# Side-chain swaps in a minibinder against a Bet v I/Major latex protein

The surface this binder covers is made mostly of helices and neighboring loops, with nonpolar side chains lying among charged ones. It belongs to a Bet v I/Major latex protein domain-containing protein from Caryophyllales.

Target sequence: MATTTSTQEVECATAPARLFKALCLDNHNLFPKVLPDRFKSIELVEGDCNAVGSVRKICFPEGHHYKYAKHRIDGLDEANFYCKYTTIEGDVLNGKYESVVHEIKIVASGTGSVCKLTTHCKPVAGAAPNEEGVKVGREKLKEMTKIVDEYLVANPQAYA

Starting binder, 76 residues: SLSPAAAEAVERAERGLAELERALERSSHPQRDRMLRVVRRAQERLEVMTPRQKYRYVEGFVNSFIAYIRAQLRQQ

Here is the predicted structure of the unmutated complex.
Amino acid sequence: MATTTSTQEVECATAPARLFKALCLDNHNLFPKVLPDRFKSIELVEGDCNAVGSVRKICFPEGHHYKYAKHRIDGLDEANFYCKYTTIEGDVLNGKYESVVHEIKIVASGTGSVCKLTTHCKPVAGAAPNEEGVKVGREKLKEMTKIVDEYLVANPQAYA
Amino acid sequence: SLSPAAAEAVERAERGLAELERALERSSHPQRDRMLRVVRRAQERLEVMTPRQKYRYVEGFVNSFIAYIRAQLRQQ
């Protein structure tokens, strides 16, 4: 029963510190604002904000095929712009995955950044390969990252 | 459902995006293609949003992006 790993790199115009604050530290405030068609709300439901072990509950908009998810922060390294979090509850897991783990690593590239996005999916026993779902998920993560980057370009004071 | 003021804000933003799309299509600005992509993405996303989602998106992002692009085009 093998974990599948998907990695992609997204070029961003925003420097790493601002991008990390938006994507990792403050996404619970930012994402419902700039991505309201994908996130109804994101709330801290356990632990201290940005502490390892803390949990954020994502509520998806009405009509979305998922109702909610909970993400636990498993690793956070602000100095190196790294975050690791696990989907510990949510409709995405039902009948498909034992676990879904995400890693974000941001490195400087010129005046901007390269954002390395890694997803580890451990399928439930006997699950068929889900290549199309992996592809769709990769594209959604890339799009989300680009939209946040575009927001930051247009709002130079945000997370400055 | 939206208040009349909120509905008007959404309509104003949609008109602003259409105006910017036309201006960017004719622009030689070095960032033209990136800005045009953002404008068109915003238009596409608005088409699939509920009125409440549109208002959040306009207030949270689209208005600031419109202001930013207008400033960029004035500097050219």
């Amino acid at each position: 029963m093998a974990t599948t790993t998907s990695t992609q790199e997204v070029e961003c115009a925003t420097a790493p510190a601002r991008l990390f604050k938006a994507l990792c530290l403050d996404n619970h405030n930012l994402f419902p604002k700039v991505l309201p068609d994908r996130f109804k709300s994101i709330e801290l439901v356990e632990g201290d904000c940005n502490a390892v072990g803390s949990v954020r509950k994502i509520c998806f908009p009405e009509g979305h095929h998922y109702k909610y998810a909970k993400h636990r922060i498993d690793g956070l390294d602000e100095a190196n712009f790294y975050c690791k979090y696990t989907t510990i509850e949510g409709d995405v897991l039902n009948g498909k995955y034992e676990s879904v783990v995400h890693e974000i690593k941001i490195v400087a590239s010129g005046t901007g950044s390269v954002c390395k996005l890694t997803t580890h999916c451990k399928p439930v026993a006997g699950a068929a390969p889900n290549e199309e779902g992996v592809k769709v998920g990769r594209e959604k993560l890339k799009e989300m990252t680009k939209i946040v980057d575009e927001y930051l370009v247009a709002n130079p004071q945000a997370y400055a | 459902s939206l208040s009349p003021a909120a509905a008007e804000a959404v309509e104003r933003a949609e008109r602003g995006l259409a105006e910017l799309e036309r201006a960017l299509e004719r622009s030689s600005h070095p960032q033209r293609d990136r800005m045009l992509r953002v404008v068109r993405r915003a238009q596409e996303r608005l088409e699939v949003m509920t009125p409440r989602q549109k208002y959040r998106y306009v207030e949270g992002f689209v208005n600031s992006f419109i202001a930013y692009i207008r400033a960029q085009l004035r500097q050219q």

Every structure and outcome here comes from computation, and none from measurement. Each step makes one or two swaps in the template, the best design so far. Swaps always refer to binder residues.

## 1. D33→E/S64→N

How does D33→E/S64→N stack up against the template on predicted binding?

Prediction: Far behind it.

In the template, S64 of helix 4 hydrogen-bonds to target N155, while D33 of helix 2 has no steady partner on the target. The variant cannot be placed reliably. The longer asparagine may spoil the hydrogen bond's geometry, but the two swaps are not separated. The starting design remains the template.

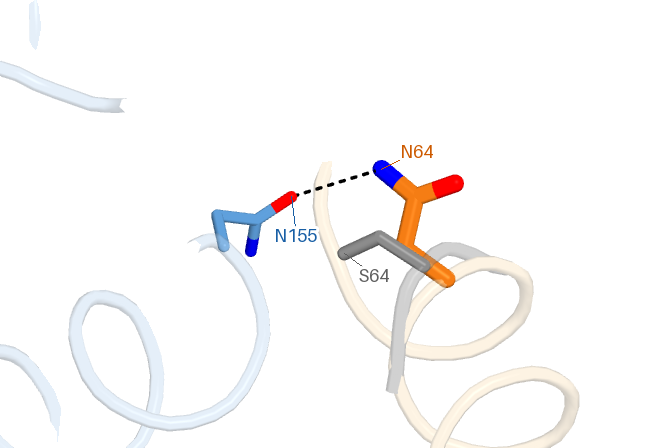
S64→N, with the old side chain in gray, the new one in orange and target N155 in blue. The close-ups each come from a single predicted structure, whose polar contacts are dashed; some don't hold up in repeat predictions, and the text doesn't count them.

## 2. M49→N/Y68→D

Before M49→N/Y68→D goes on an order sheet, should we expect it to hurt binding?

Prediction: Yes, binding suffers badly.

The binder's loop residue M49 rests against target P36 and D37, and its Y68, in helix 4, covers target V153 and A154. With both replaced, no dependable bound arrangement emerges. Short polar side chains probably make poor covers for these largely nonpolar spots.

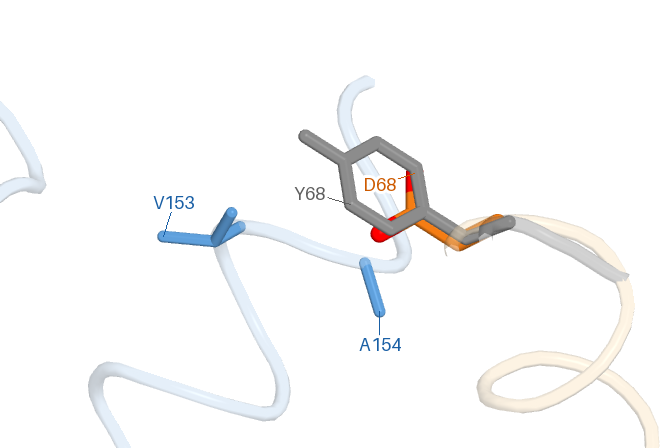
Y68→D beside target V153 and A154, with the variant laid onto the template's pose.

## 3. G60→E/Y68→W

Does G60→E/Y68→W reduce modelled binding?

Prediction: Yes, it reduces it sharply.

Binder G60, in helix 3, only grazes target K33, V34 and Y151. Glutamate adds bulk and charge there, while tryptophan enlarges the ring that lay over target V153 and A154. Either could crowd the interface, but the variant's placement is too uncertain to say which.

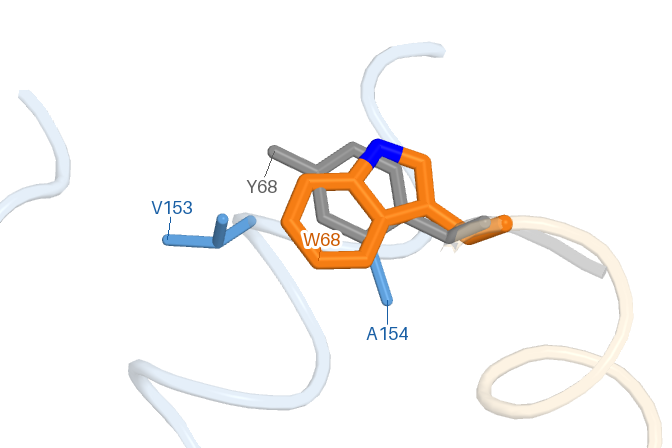
Y68→W with target V153 and A154.

## 4. R41→G/R45→S

Can we tell whether R41→G/R45→S damages the computed interface?

Prediction: Yes, binding likely suffers greatly.

Both arginines project from binder helix 2 onto target I147. R41 also forms a salt bridge with target E150, while R45 forms one with target D37 and hydrogen-bonds to the backbone of target V34. The variant finds no convincing fit, plausibly because neither replacement has that reach and glycine tends to loosen a helix.

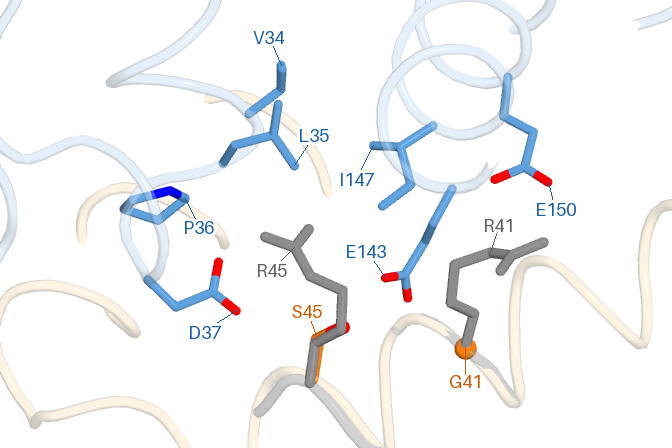
R41→G/R45→S laid onto the template's pose, with target V34, D37, I147 and E150 among the residues drawn.

## 5. G60→E

If the binder carried G60→E alone, would its predicted binding get stronger?

Prediction: No, it would weaken a great deal instead.

This single swap is enough to leave the binder without a reliable position. Glycine's light touch on target K33, V34 and Y151 probably marks a close approach with no room for glutamate. Step 3 therefore tells us little about tryptophan at binder position 68.

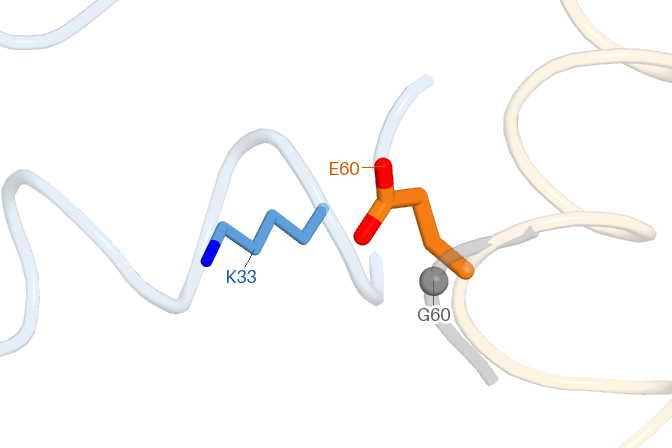
G60→E next to target K33.

## 6. R45→Q/F61→I

Is R45→Q/F61→I worth synthesizing if the goal is tighter binding?

Prediction: No, it probably binds much worse.

Glutamine cannot reproduce binder R45's salt bridge with target D37. Isoleucine removes the ring of F61, a binder loop residue lying against target E150 and Y151. The lost charge is a reasonable suspect, but with two swaps and no trustworthy complex, the cause stays open.

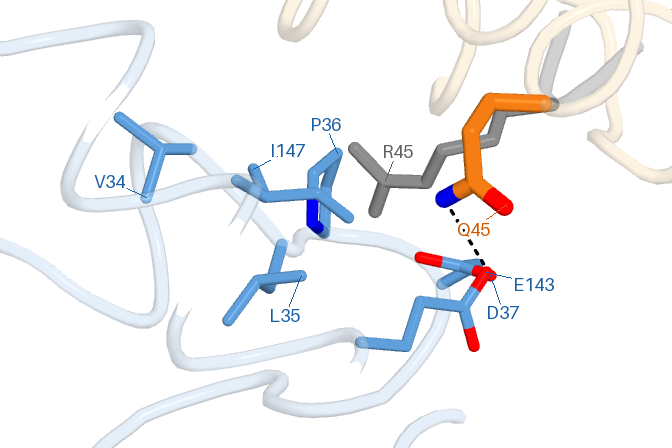
R45→Q with target V34, L35, P36, D37, E143 and I147.

## 7. M49→K/R56→Y

Where does M49→K/R56→Y stand against the template on computed binding?

Prediction: A long way behind.

Binder R56, in helix 3, lies along target P32 and P36 and hydrogen-bonds to the backbone of target K40. A rigid tyrosine may be unable to do the same, and lysine adds a charge where M49 met target P36 and D37. The variant has no clear docking position, so its contacts are unknown.

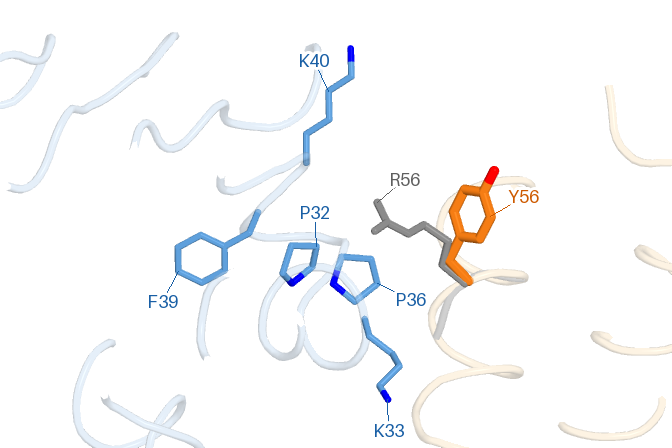
R56→Y laid onto the template's pose, near target P32, K33, P36, F39 and K40.

## 8. R41→M

Before we order R41→M, is it predicted to hurt binding?

Prediction: No, it helps.

Methionine keeps the contact with target I147 and gives up the salt bridge to target E150, which now pairs with binder R34. A flexible nonpolar chain likely suits the isoleucine better, while another arginine looks after the charge. This variant becomes the template.

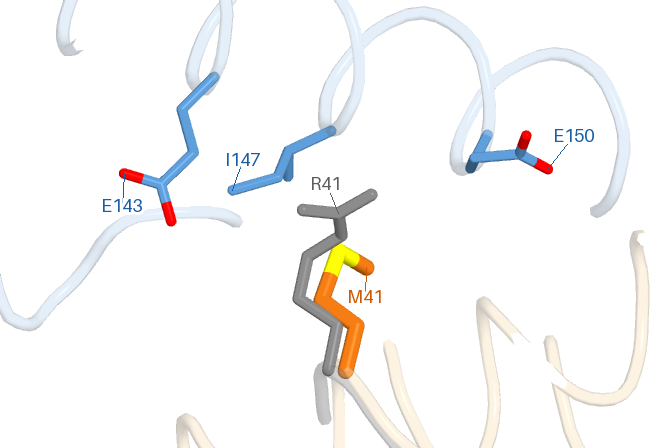
R41→M with target E143, I147 and E150.

## 9. R37→A/V38→A

Does R37→A/V38→A lower the expected binding?

Prediction: No, it raises it.

Both positions lie in binder helix 2. Position 37 makes no lasting contact with the target before or after, and alanine at 38 meets target E150 just as valine did. The contacts do not explain the gain, though alanine's preference for helices may contribute. Both swaps join the template.

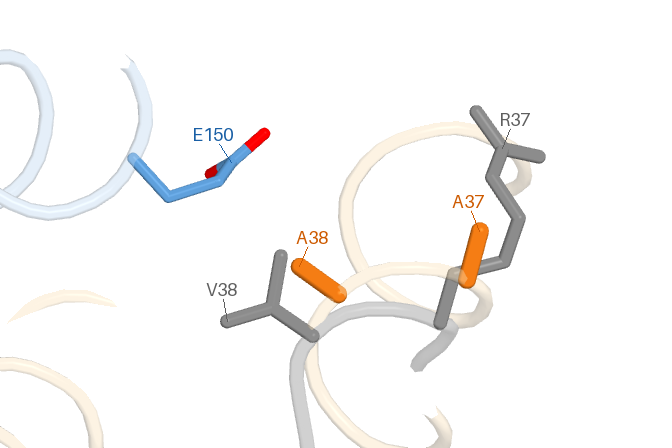
R37→A/V38→A with target E150.

## 10. R56→E/G60→E

Would R56→E/G60→E damage the modelled interface?

Prediction: Yes, binding likely suffers severely.

In the current template, R56 leans on target P36, and G60 still skims target K33, V34 and Y151. With two glutamates, no credible complex appears. G60→E caused a similar collapse alone in step 5, so we cannot assign a separate cost to R56→E.

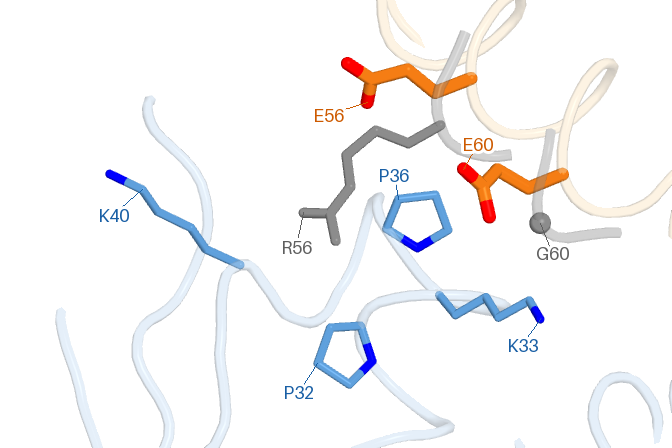
R56→E/G60→E with target P32, K33, P36 and K40.

## 11. R45→W/Y68→L

With R45→W/Y68→L, would the binder be expected to hold on more strongly?

Prediction: No, its hold would be far weaker.

The binder adopts a different pose. Its R45 paired with target D37 and touched I147, despite the like charge of target R38 nearby; W45 instead meets target L35, R38, K140 and E143. Binder position 68 leaves target V153 and A154 for K135. These new contacts seem a poor substitute for the old ones.

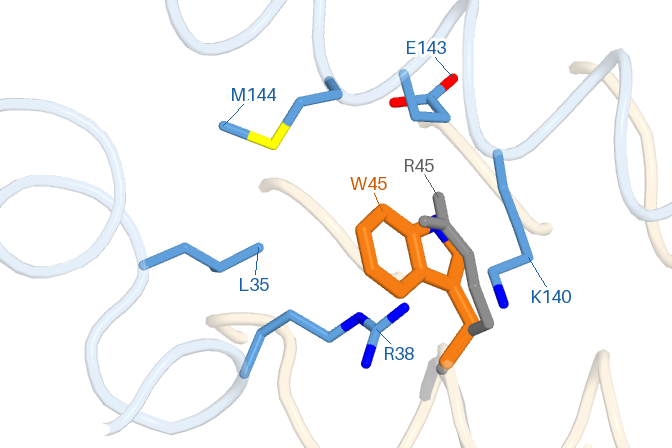
R45→W with target L35, R38, K140, E143 and M144, the old binder laid onto the new pose.

## 12. F61→Y/F65→G

For someone after tighter binding, is F61→Y/F65→G worth making?

Prediction: No, it probably binds worse.

Binder Y61 keeps phenylalanine's contacts with target E150 and Y151 and adds V34 and I147. In binder helix 4, however, G65 hardly reaches target A154, on which F65 rested. Glycine may weaken that helix, or the tyrosine hydroxyl may sit poorly among nonpolar neighbors. Neither swap is kept.

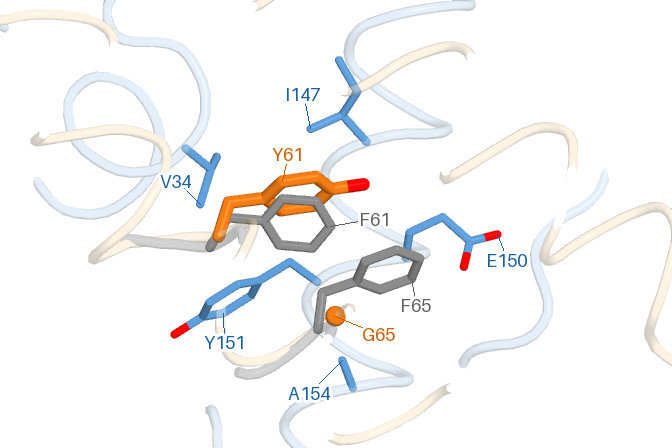
F61→Y/F65→G with target V34, I147, E150, Y151 and A154.

## 13. R34→M/R56→L

How does R34→M/R56→L compare with the template on predicted binding?

Prediction: It falls far behind.

In binder helix 2, M34 loses arginine's salt bridge to target E150 and finds no stable contact in its place. Binder L56 still touches target P36. That makes the lost bridge the more visible explanation, although both swaps remove positive charge and either could matter.

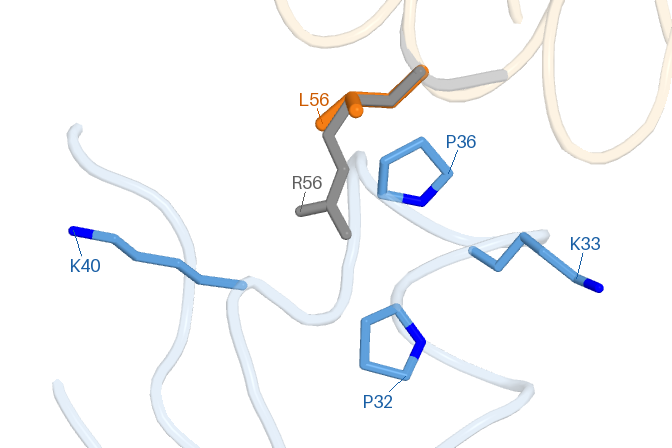
R56→L with target P32, K33, P36 and K40.

## 14. R34→M/A38→Y

Before adding R34→M/A38→Y to an order, do we expect it to harm binding?

Prediction: Yes, binding suffers heavily.

Again the binder loses the arginine that pairs with target E150, and now a bulky ring replaces the alanine beside that same glutamate. Crowding may compound the lost charge, but the variant cannot be positioned well enough to check.

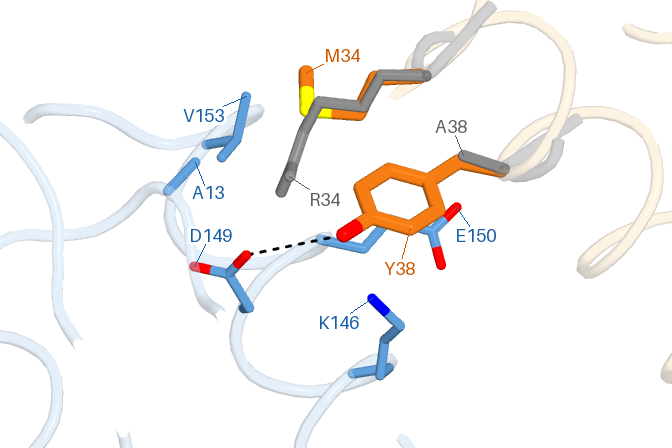
R34→M/A38→Y with target A13, K146, D149, E150 and V153.

## 15. Q53→H/F61→L

Does Q53→H/F61→L reduce computed binding?

Prediction: No, it increases it.

In binder helix 3, H53 keeps glutamine's contacts with target P36 and D37 and also reaches target P61. Binder L61 stays on target Y151 but trades E150 for V34, arguably a better neighbor for a hydrocarbon chain. Meanwhile, binder M49 loses touch with target P36, and binder Y57 with target V34. Either swap could supply the gain, and both enter the template.

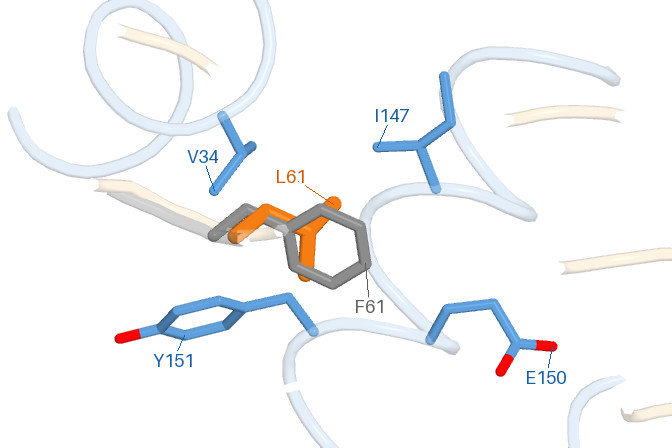
F61→L with target V34, I147, E150 and Y151.

## 16. R34→E/L61→F

Can you tell whether R34→E/L61→F harms the predicted interface?

Prediction: Yes, binding likely suffers a large loss.

Binder E34 has no steady target contact, and its negative charge may be repelled by target E150, the arginine's former partner. Phenylalanine at binder position 61 shifts back from target V34 to E150 while keeping Y151. Earlier templates tolerate that ring, so the charge reversal is the likelier main cause, though it is not isolated.

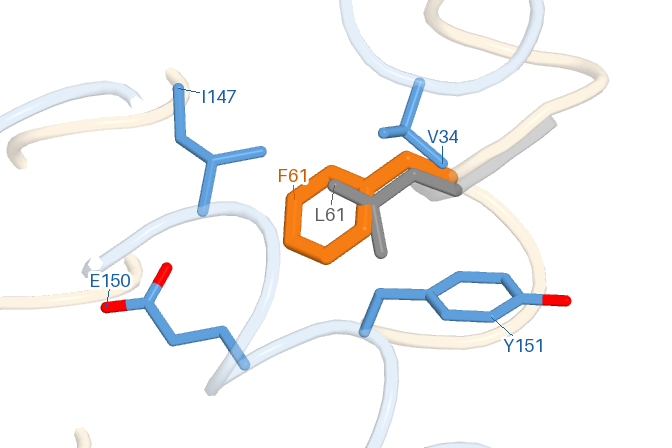
L61→F with target V34, I147, E150 and Y151.

## 17. H53→W

If the binder carried H53→W, would its modelled binding strengthen?

Prediction: No, it would weaken dramatically.

Tryptophan still meets target P36 and P61 but loses target D37, which both glutamine and histidine reach. This single swap suggests that the site prefers a modest polar side chain, able to sit beside the aspartate, to a large, mostly nonpolar ring system.

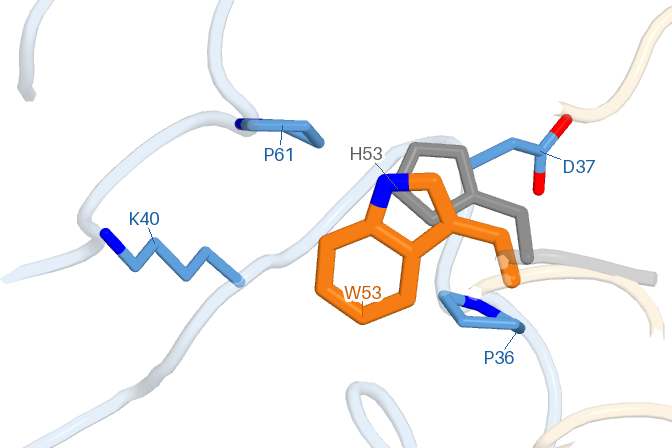
H53→W with target P36, D37, K40 and P61.

## 18. R52→E/F65→I

Does R52→E/F65→I merit synthesis if we want tighter binding?

Prediction: Yes, it likely binds better.

Binder position 52, in helix 3, has no consistent target contact with either side chain. Binder F65 by now only brushes target E150 and A154, and isoleucine does the same. The contacts leave this gain unexplained. Both swaps are carried forward.

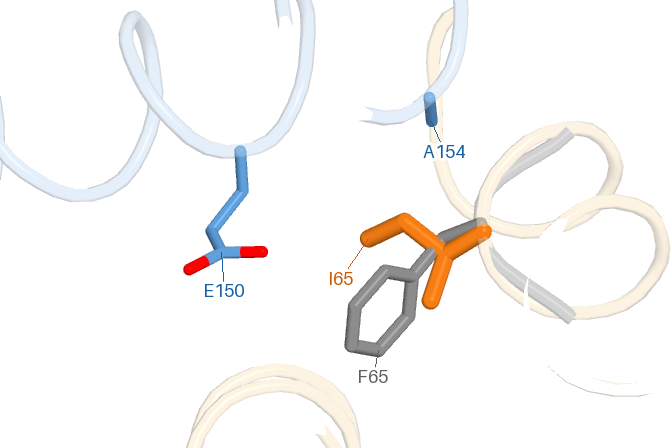
F65→I with target E150 and A154.

## The resulting design

The step 18 variant is the best overall, ranking far above the start with a confidently predicted interface. It carries R37→A/V38→A/R41→M/R52→E/Q53→H/F61→L/F65→I.

Final sequence: SLSPAAAEAVERAERGLAELERALERSSHPQRDRMLAAVRMAQERLEVMTPEHKYRYVEGLVNSIIAYIRAQLRQQ

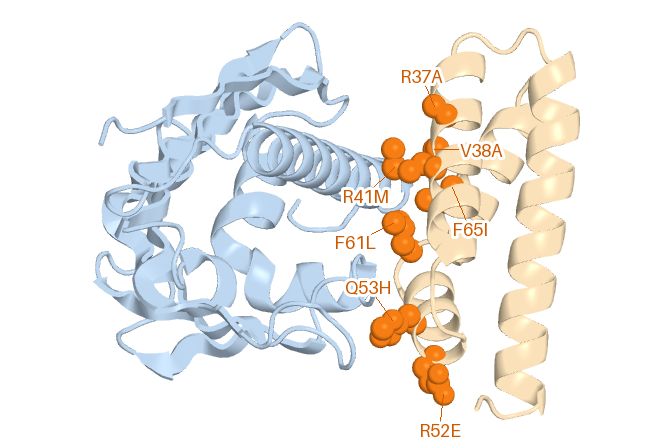
The whole final complex, with the target in pale blue, the binder in pale orange and side chains that differ from the start as orange spheres.

## What does this target want from a binder?

The predictions favor positive charges facing the target's acids: binder R34 pairs with target D149 and E150, and binder R45 with target D37. Between them, they favor medium-sized nonpolar side chains, with binder M41 on target I147 and binder L61 on target V34 and Y151. A small alanine at binder position 38 fits beside target E150.

Around target P36 and D37, the favored binder sets a polar H53 alongside its M49, R56 and Y57. On the other side, it retains S64 for a hydrogen bond to target N155 and Y68 to cover target V153 and A154.

Single swaps give the clearest predicted guidance: prefer methionine to arginine at binder position 41, and avoid glutamate at 60 and tryptophan at 53. Paired swaps argue, less directly, against giving up the binder's R34 or R45, placing a bulky ring at 38, or cutting 65 down to glycine.